A site built mostly from helices asks a binder to cover exposed hydrocarbon while accommodating the charges scattered around it. On the target considered here, a mobile element protein from Gemmataceae, leucines and aromatic rings lie among acidic and basic side chains, which are costly to take out of water without a polar partner. The binder is a nanobody, with three variable loops (CDR1 to CDR3) carried on a framework.

Target sequence: MAKLTFTDAEQQTLHTERFEHPHPRVQQRMEALWLISQGLVYSDAARLSGVSEATVDRYVALYRHGGLDGLRRLHWGKSSVSELVGHKDSLEESFRQNPPQTVAEARQRIQDETGITRGPTQVRAFLKRLSA

Starting nanobody: DVQLVESGGGSVQAGGSLRLSCAASGRTSGIRIVAWFRQAPGKEREFVVAIRKDTLVTSYADSVKGRFTISVDNAKDTVYLQMNSLKPEDTAVYYCAAWGSYPGSKRPTDYWGLGTQVTVSS

A model of the two together, with the target as the first chain:
Amino acid sequence: MAKLTFTDAEQQTLHTERFEHPHPRVQQRMEALWLISQGLVYSDAARLSGVSEATVDRYVALYRHGGLDGLRRLHWGKSSVSELVGHKDSLEESFRQNPPQTVAEARQRIQDETGITRGPTQVRAFLKRLSA
Amino acid sequence: DVQLVESGGGSVQAGGSLRLSCAASGRTSGIRIVAWFRQAPGKEREFVVAIRKDTLVTSYADSVKGRFTISVDNAKDTVYLQMNSLKPEDTAVYYCAAWGSYPGSKRPTDYWGLGTQVTVSS
């Protein structure tokens, strides 16, 4: 597995958001990767951030997949619909003009246009609401 | 706002001991992790040990486990590194680092001392 490298801007974000982000889960993810950016191996980062090595591996995977935004994403729960509500009008217009042909396309376009990642079930529910 | 002053470096023979101190002064209440790094001539800086001040959880590099011990005196804002069974490969400049945020602020901090030389002769 290639060693993680971070740009200066990414290191600054990790440094800042490990204290300033309002969500404790995101703070924890930022802390673990901040420690890695300082040269600590994964086992040390896990110990100091209070998580397992397996959890650090999952956080690294979040970063490799979605960068810093991947670390910020939280899974949709019952209340996560409120994040999409703030983007509803722009997404509706975008999808009416160029309808996605698959749920996977819709999911990717939502992520690209808003930065929000949602699972297929929630994306299907959103698409159903648009067709009504 | 925070100054870190290392002390306790010096020259010893292999098998000897040294105790390094990292004294913090100023607005230290936002510091959460204190770490020691070292850099030998011609090599990259490497992690040695860290302690999380609120939980006292420690982490040691494999090369120093069982020989080095980190401790903290929160009343004096001082972190100690006891180095036993020293080897020539421990020769380096040892740097103290402190990470956290400014008190009453979300602005993060990244303080480093100037380093203290440790020389271990065979």

All structures and outcomes described here are computed predictions, untested by experiment. Residues are numbered sequentially along each chain, not by an antibody scheme, and each round starts from the best design so far and is judged against it.

## Round 1: T58E

T58E places a carboxylate in CDR2, where threonine only grazes the target's R47. The variant is predicted to bind better, and the substitution is carried forward. E58 is no more engaged than T58, but the binder's F37, F47 and K106 gain contacts with target L40, D44 and F19, respectively. Attraction to the nearby arginine may contribute, although no salt bridge appears.

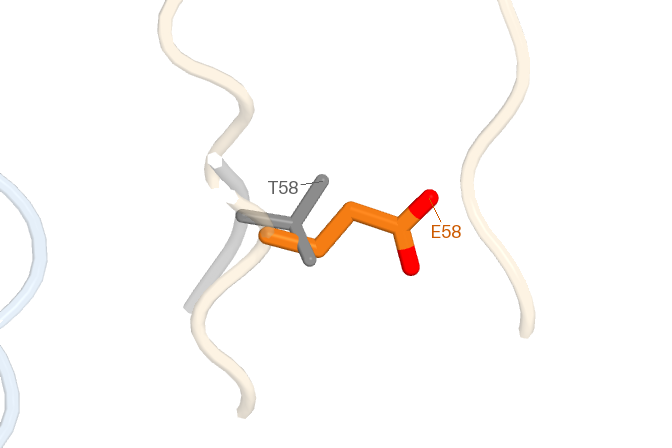
T58E is shown with the old side chain gray and the new one orange; target residues, blue in the close-ups, are too distant to be drawn here. Throughout, dashed lines are the polar contacts of just the one model drawn; the description keeps to bonds found in a majority of the models.

## Round 2: P108G and T109S

P108G and T109S trim CDR3, where the proline rests against target H15, T16, F19 and E20 and the threonine skims H15 and R18. Predicted binding drops, and the pair is discarded. Both new residues merely brush target F19, and the nanobody shifts, gaining contacts through its W99 and Y102 but losing others through R32, F37 and F47. Glycine's flexibility and lack of a side chain may unseat the loop, though its effect is not isolated.

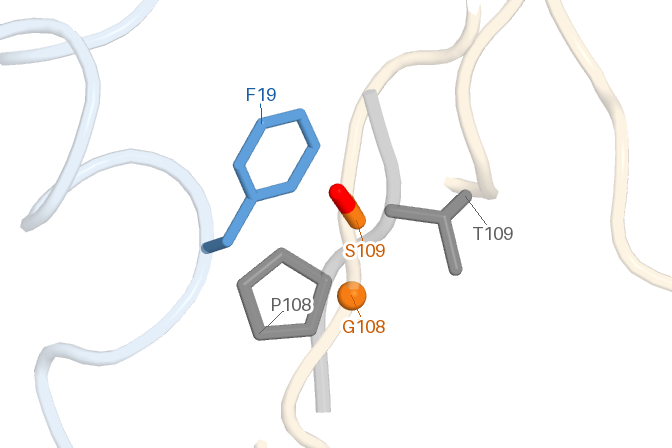
P108G and T109S are shown with target F19, the old binder superimposed on the new pose.

## Round 3: D110Y

D110Y replaces a CDR3 aspartate that lies against the target's H15. In terms of predicted binding, this is a large step backward, and aspartate stays. The variant cannot be placed reliably on the target, so its contacts are unknown. One plausible reading is that the position has too little room for an aromatic ring.

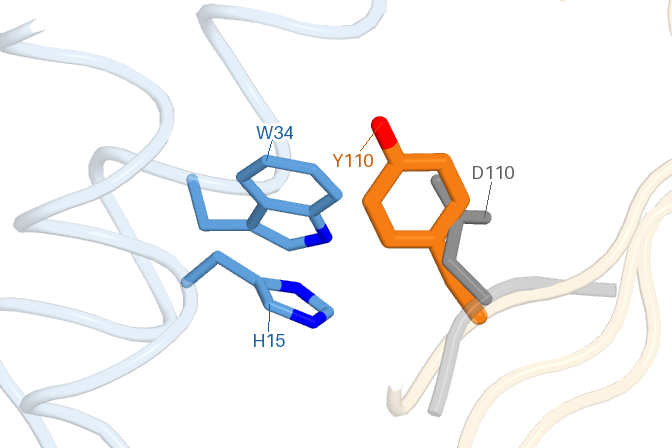
D110Y is shown with target H15 and W34.

## Round 4: L56G, S101N and P108A

L56G removes a CDR2 side chain with no lasting target contact. In CDR3, S101N alters a neighbor of target F19, and P108A replaces the proline that covers target H15, T16, F19 and E20. With these substitutions, modelled binding gets better, and all three are kept.

N101 still meets target F19 and A108 retains H15 and F19, suggesting that a methyl group suffices there. The binder nevertheless loses a salt bridge from R32 to target E31 and the contact of F37 with target L40. The contacts do not explain the gain, and no single substitution can claim it.

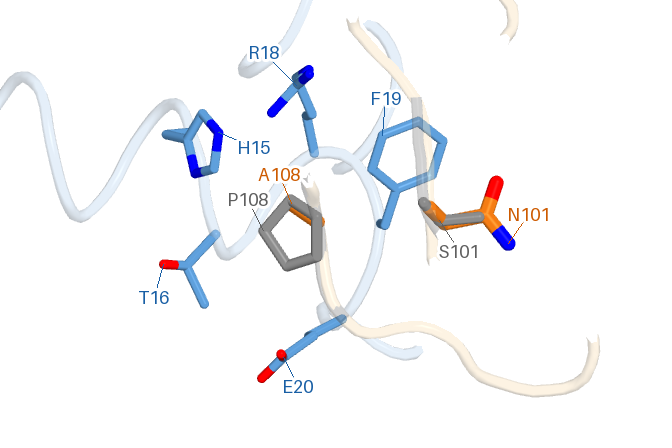
P108A and S101N are shown with target H15, T16, R18, F19 and E20.

## Round 5: I51V, R52Y and S59G

CDR2 is altered by I51V, R52Y and S59G. I51 only grazes target L48, whereas R52 lies against that leucine, hydrogen-bonds to its backbone and forms a salt bridge with target E31. S59 hydrogen-bonds to target D44 and R47 and also contacts L48. The predicted grip is greatly loosened, and the set is rejected. No dependable pose emerges. Lost polar pairing is a likely cause, since tyrosine lacks arginine's charge and glycine lacks serine's hydroxyl.

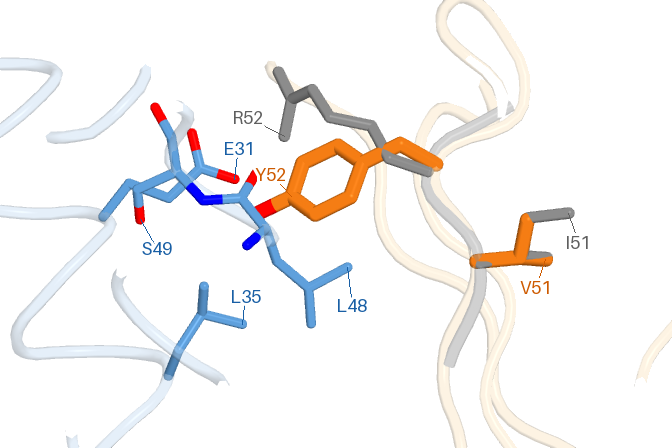
R52Y and I51V are shown with target E31, L35, L48 and S49, the variant superimposed on the earlier design's pose.

## Round 6: E58T and T109I

E58T restores threonine where glutamate lightly touches target R47, and T109I adds hydrocarbon at the fringe of target H15 and R18. This variant is expected to bind worse and is set aside. The backbone of T58 hydrogen-bonds to target R47 and I109 remains peripheral, but the binder's R52 loses its salt bridge to target E31. That loss may outweigh the new bond, and the result agrees with the preference for glutamate in round 1.

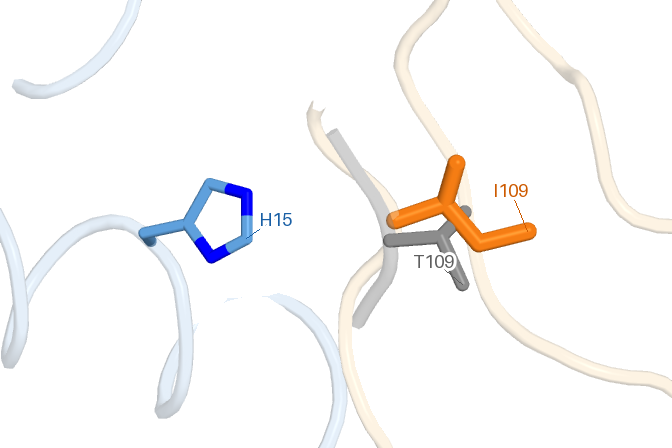
T109I is shown with target H15.

## Round 7: R32Q and T109N

R32Q neutralizes a CDR1 arginine lying against target F19, while T109N replaces the threonine that skims target H15 and R18. Computed binding drops sharply, and neither is retained. Q32 hardly reaches target F19, and N109 only brushes H15. The binder's K106 also comes away from target F19 and E20, and its S59 loses the bond to target R47. Weaker coverage of the phenylalanine could be responsible, though either substitution might cause it.

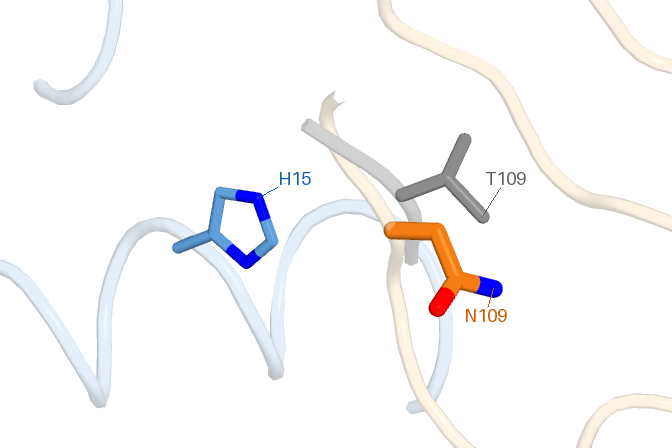
T109N is shown with target H15.

## Round 8: R107G

R107G removes a CDR3 arginine that makes only glancing contact with target E20. The prediction is a large step backward from the best design so far, so arginine remains. G107 has no persistent contact, and its neighbors suffer: K106 leaves target F19, while A108 and D110 leave target H15. The arginine probably helps hold the loop in shape, or glycine allows too much freedom. A residue can thus matter while scarcely touching the target.

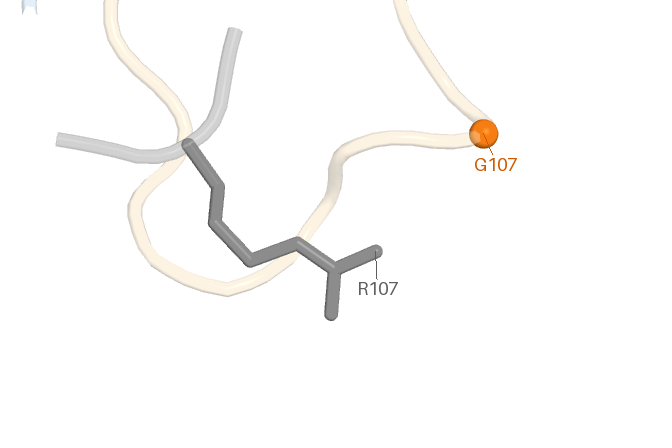
R107G is shown with the old binder superimposed on the new pose and no target residue near enough to draw.

## Round 9: W99R and G100R

W99R and G100R introduce adjacent positive charges into CDR3. The tryptophan sits against target W34, L35 and Q38, and the glycine just reaches target R18 and F19. Here predicted binding gets much worse, and the pair is dropped. The binder's placement becomes uncertain. Arginine is presumably a poor replacement for an indole on this largely nonpolar patch, and a second arginine may crowd the loop or repel target R18.

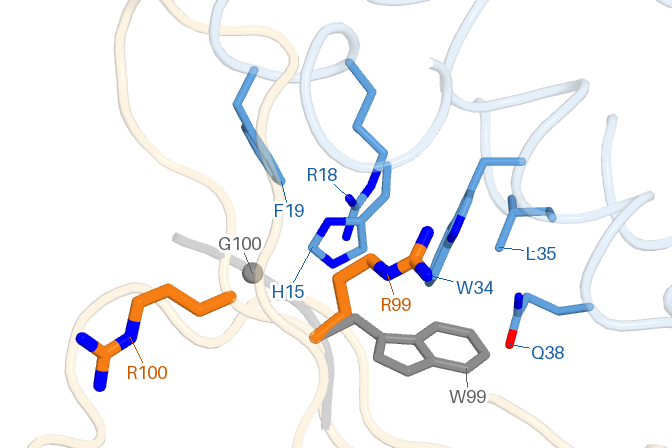
W99R and G100R are shown with target H15, R18, F19, W34, L35 and Q38, the variant superimposed on the earlier design's pose.

## Round 10: E58D

The binder is altered by E58D, which shortens by one methylene the acid that grazes target R47. Its modelled grip is loosened, and glutamate stays. Yet D58 gains both a salt bridge and a backbone hydrogen bond to that arginine, while the binder's S59 loses its own bond to it. These contacts do not readily explain the decline, and they show that an added salt bridge need not improve a design.

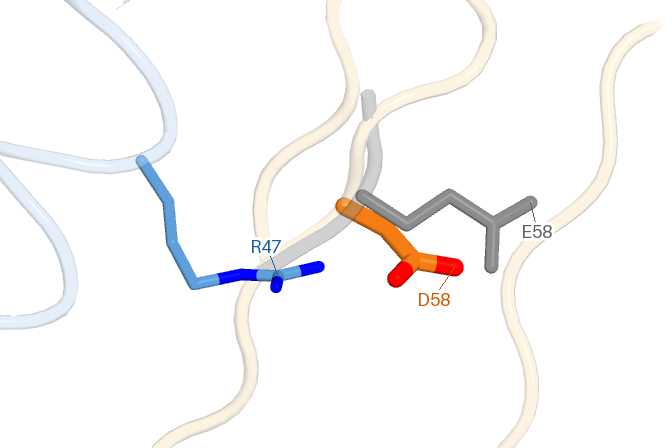
E58D is shown with target R47.

## Round 11: R32H, R52K and N101R

R32H and N101R change two residues that lean on target F19, and R52K replaces the arginine linking target E31 with the L48 backbone. The variant is predicted to bind far worse and is not kept. Its pose is too uncertain to assign contacts. Lysine preserves the charge but may be unable to span two partners as a guanidinium group can, although the other substitutions could equally be responsible.

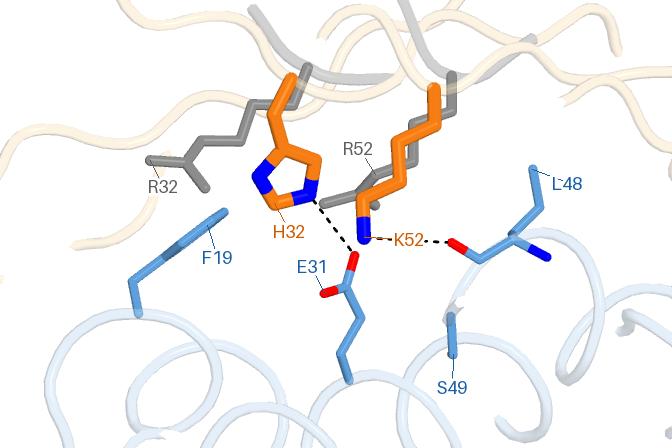
R52K and R32H are shown with target F19, E31, L48 and S49.

## Round 12: S59E, N101R and D110T

S59E replaces the serine bonded to target D44 and R47, while N101R and D110T change residues resting on target F19 and H15, respectively. Expected binding falls steeply, and all three are discarded. No trustworthy arrangement of the complex results. A longer, negative side chain beside target D44 would plausibly be repelled, but N101R, shared with the previous round, is also suspect.

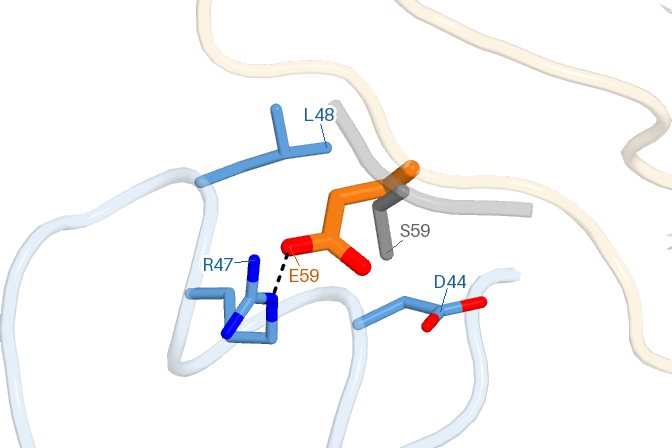
S59E is shown with target D44, R47 and L48.

## Round 13: V57T, W99F and N101K

V57T adds a hydroxyl where valine meets target R47, W99F shrinks the ring covering target W34, L35 and Q38, and N101K puts a charge where asparagine meets target F19. For predicted binding, the combination is a step backward, and it is set aside. T57 and K101 keep their predecessors' partners, but F99 retains only target W34. The smaller ring's reduced reach is the most visible explanation, though it is not tested alone.

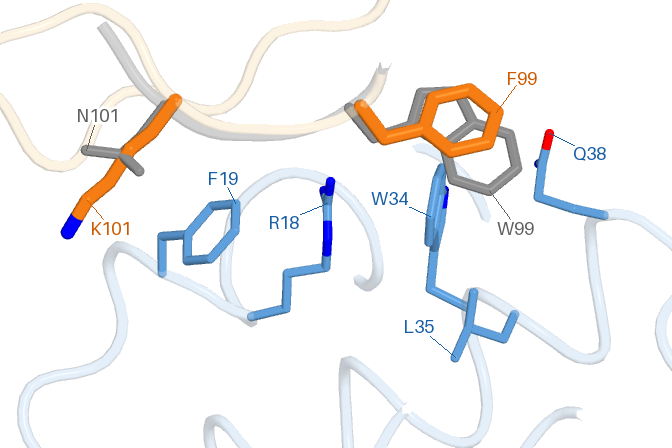
W99F and N101K are shown with target R18, F19, W34, L35 and Q38.

## Round 14: T109Y and D110S

T109Y enlarges the residue skimming target H15 and R18, and D110S removes the carboxylate lying against that histidine. With this pair, computed binding gets better, and both are carried forward. Y109 stays peripheral, and S110 only grazes target H15. In CDR2, a hydrogen bond to target R47 now comes from the E58 backbone instead of S59. The local contacts offer no clear explanation, though the loop may settle more comfortably with a small, neutral residue at 110.

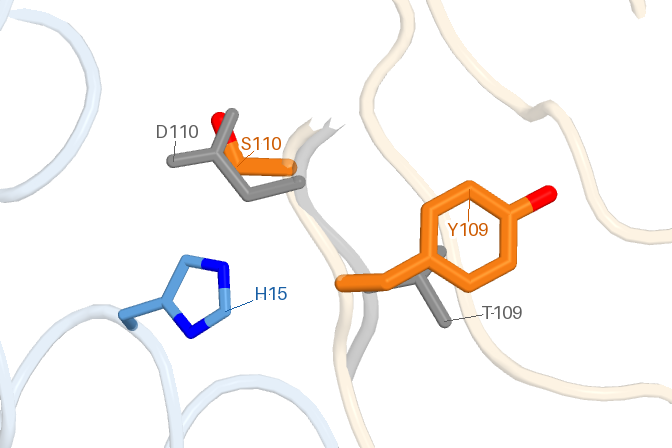
T109Y and D110S are shown with target H15.

## Round 15: I33V, S59G and Y109R

The binder receives I33V, S59G and Y109R. I33, in CDR1, lightly touches target E31 and L35, as Y109 does target H15 and R18. S59 hydrogen-bonds to target D44 and nestles against R47 and L48. The predicted grip is much loosened, and the set is rejected. No reliable pose is found. Both variants containing S59G end this way, which suggests a role for the serine without isolating it.

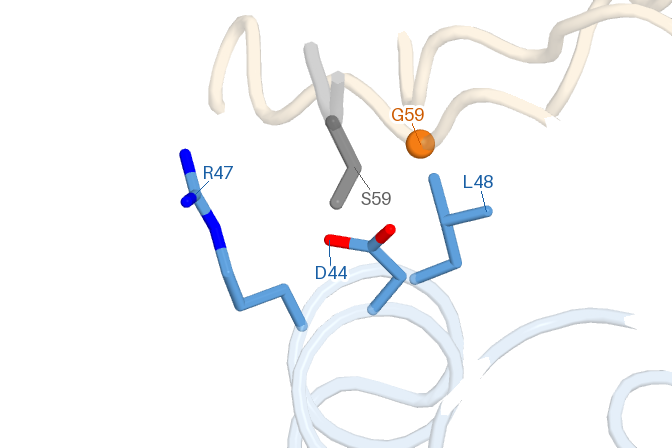
S59G is shown with target D44, R47 and L48.

## Round 16: S59T, K106S and A108Y

S59T adds a methyl group to the serine among target D44, R47 and L48. K106S shortens the lysine lying across target F19 and E20, and A108Y enlarges the alanine on target H15 and F19. The variant is modelled as binding far worse and is discarded. T59 preserves the serine's contacts, but S106 only brushes target E20, and Y108 lies against target Q12, H15 and T16. Both CDR3 positions thus abandon the target's F19, a likely source of the loss.

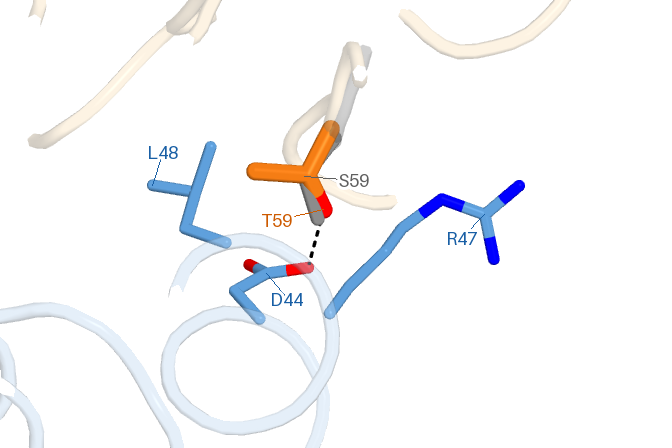
S59T is shown with target D44, R47 and L48.

## Round 17: E58A, K106S and Y109L

E58A removes the charge from a residue whose backbone bonds to target R47. K106S again shortens the lysine on target F19 and E20, and Y109L replaces the ring at the edge of target H15 and R18. Predicted binding drops sharply, and none of the three is kept. The variant has no dependable pose. Losing the lysine's long aliphatic chain would fit both results with K106S, but the other substitutions may contribute.

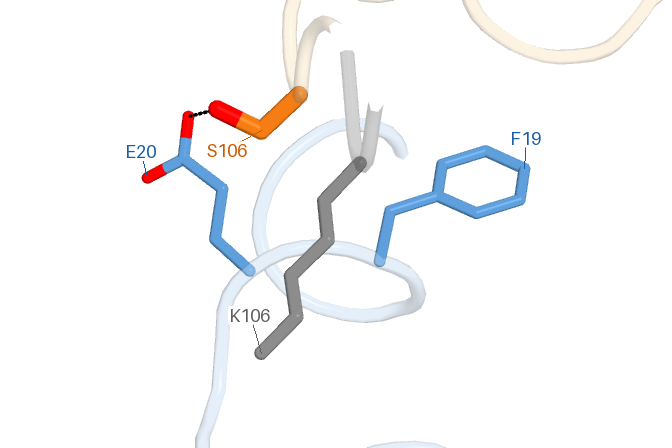
K106S is shown with target F19 and E20.

## The resulting design

The best design overall comes from round 14 and carries L56G, T58E, S101N, P108A, T109Y and D110S. It is predicted to bind far better than the starting nanobody, and its interface is modelled with confidence.

Final sequence: DVQLVESGGGSVQAGGSLRLSCAASGRTSGIRIVAWFRQAPGKEREFVVAIRKDTGVESYADSVKGRFTISVDNAKDTVYLQMNSLKPEDTAVYYCAAWGNYPGSKRAYSYWGLGTQVTVSS

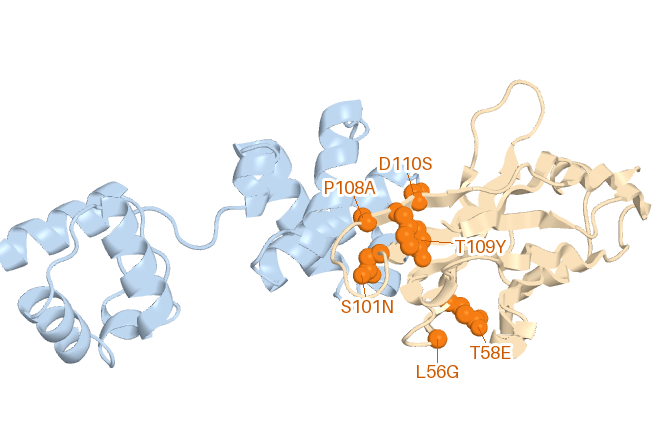
The final complex is shown with the target pale blue, the binder pale orange and the side chains that differ from the start as orange spheres.

## What the target asks of a binder

In CDR2, the predictions favor precise polar pairing: arginine at 52 to join target E31 and the L48 backbone, and a small hydroxyl-bearing residue at 59 for target D44. Glutamate at 58 is preferred to both threonine and aspartate. Around these, the binder's A50, V57 and framework F37 and F47 supply nonpolar surface against target L48, R47, Q38 and L40, respectively.

In CDR3, they favor tryptophan at 99 against target L35 and Q38, and coverage of target F19 by N101, K106 and a compact A108, helped by R32 from CDR1. Arginine at 107 appears to support this loop, and tyrosine at 109 with serine at 110 is favored as a pair.

Single substitutions argue most directly against glycine at 107, tyrosine at 110 and aspartate at 58. With less certainty, because the changes come in groups, the predictions also disfavor replacing R32, R52 or W99, placing glycine or an acid at 59, adding positive charge at 100 or 101, shortening K106, and putting glycine or a large aromatic ring at 108.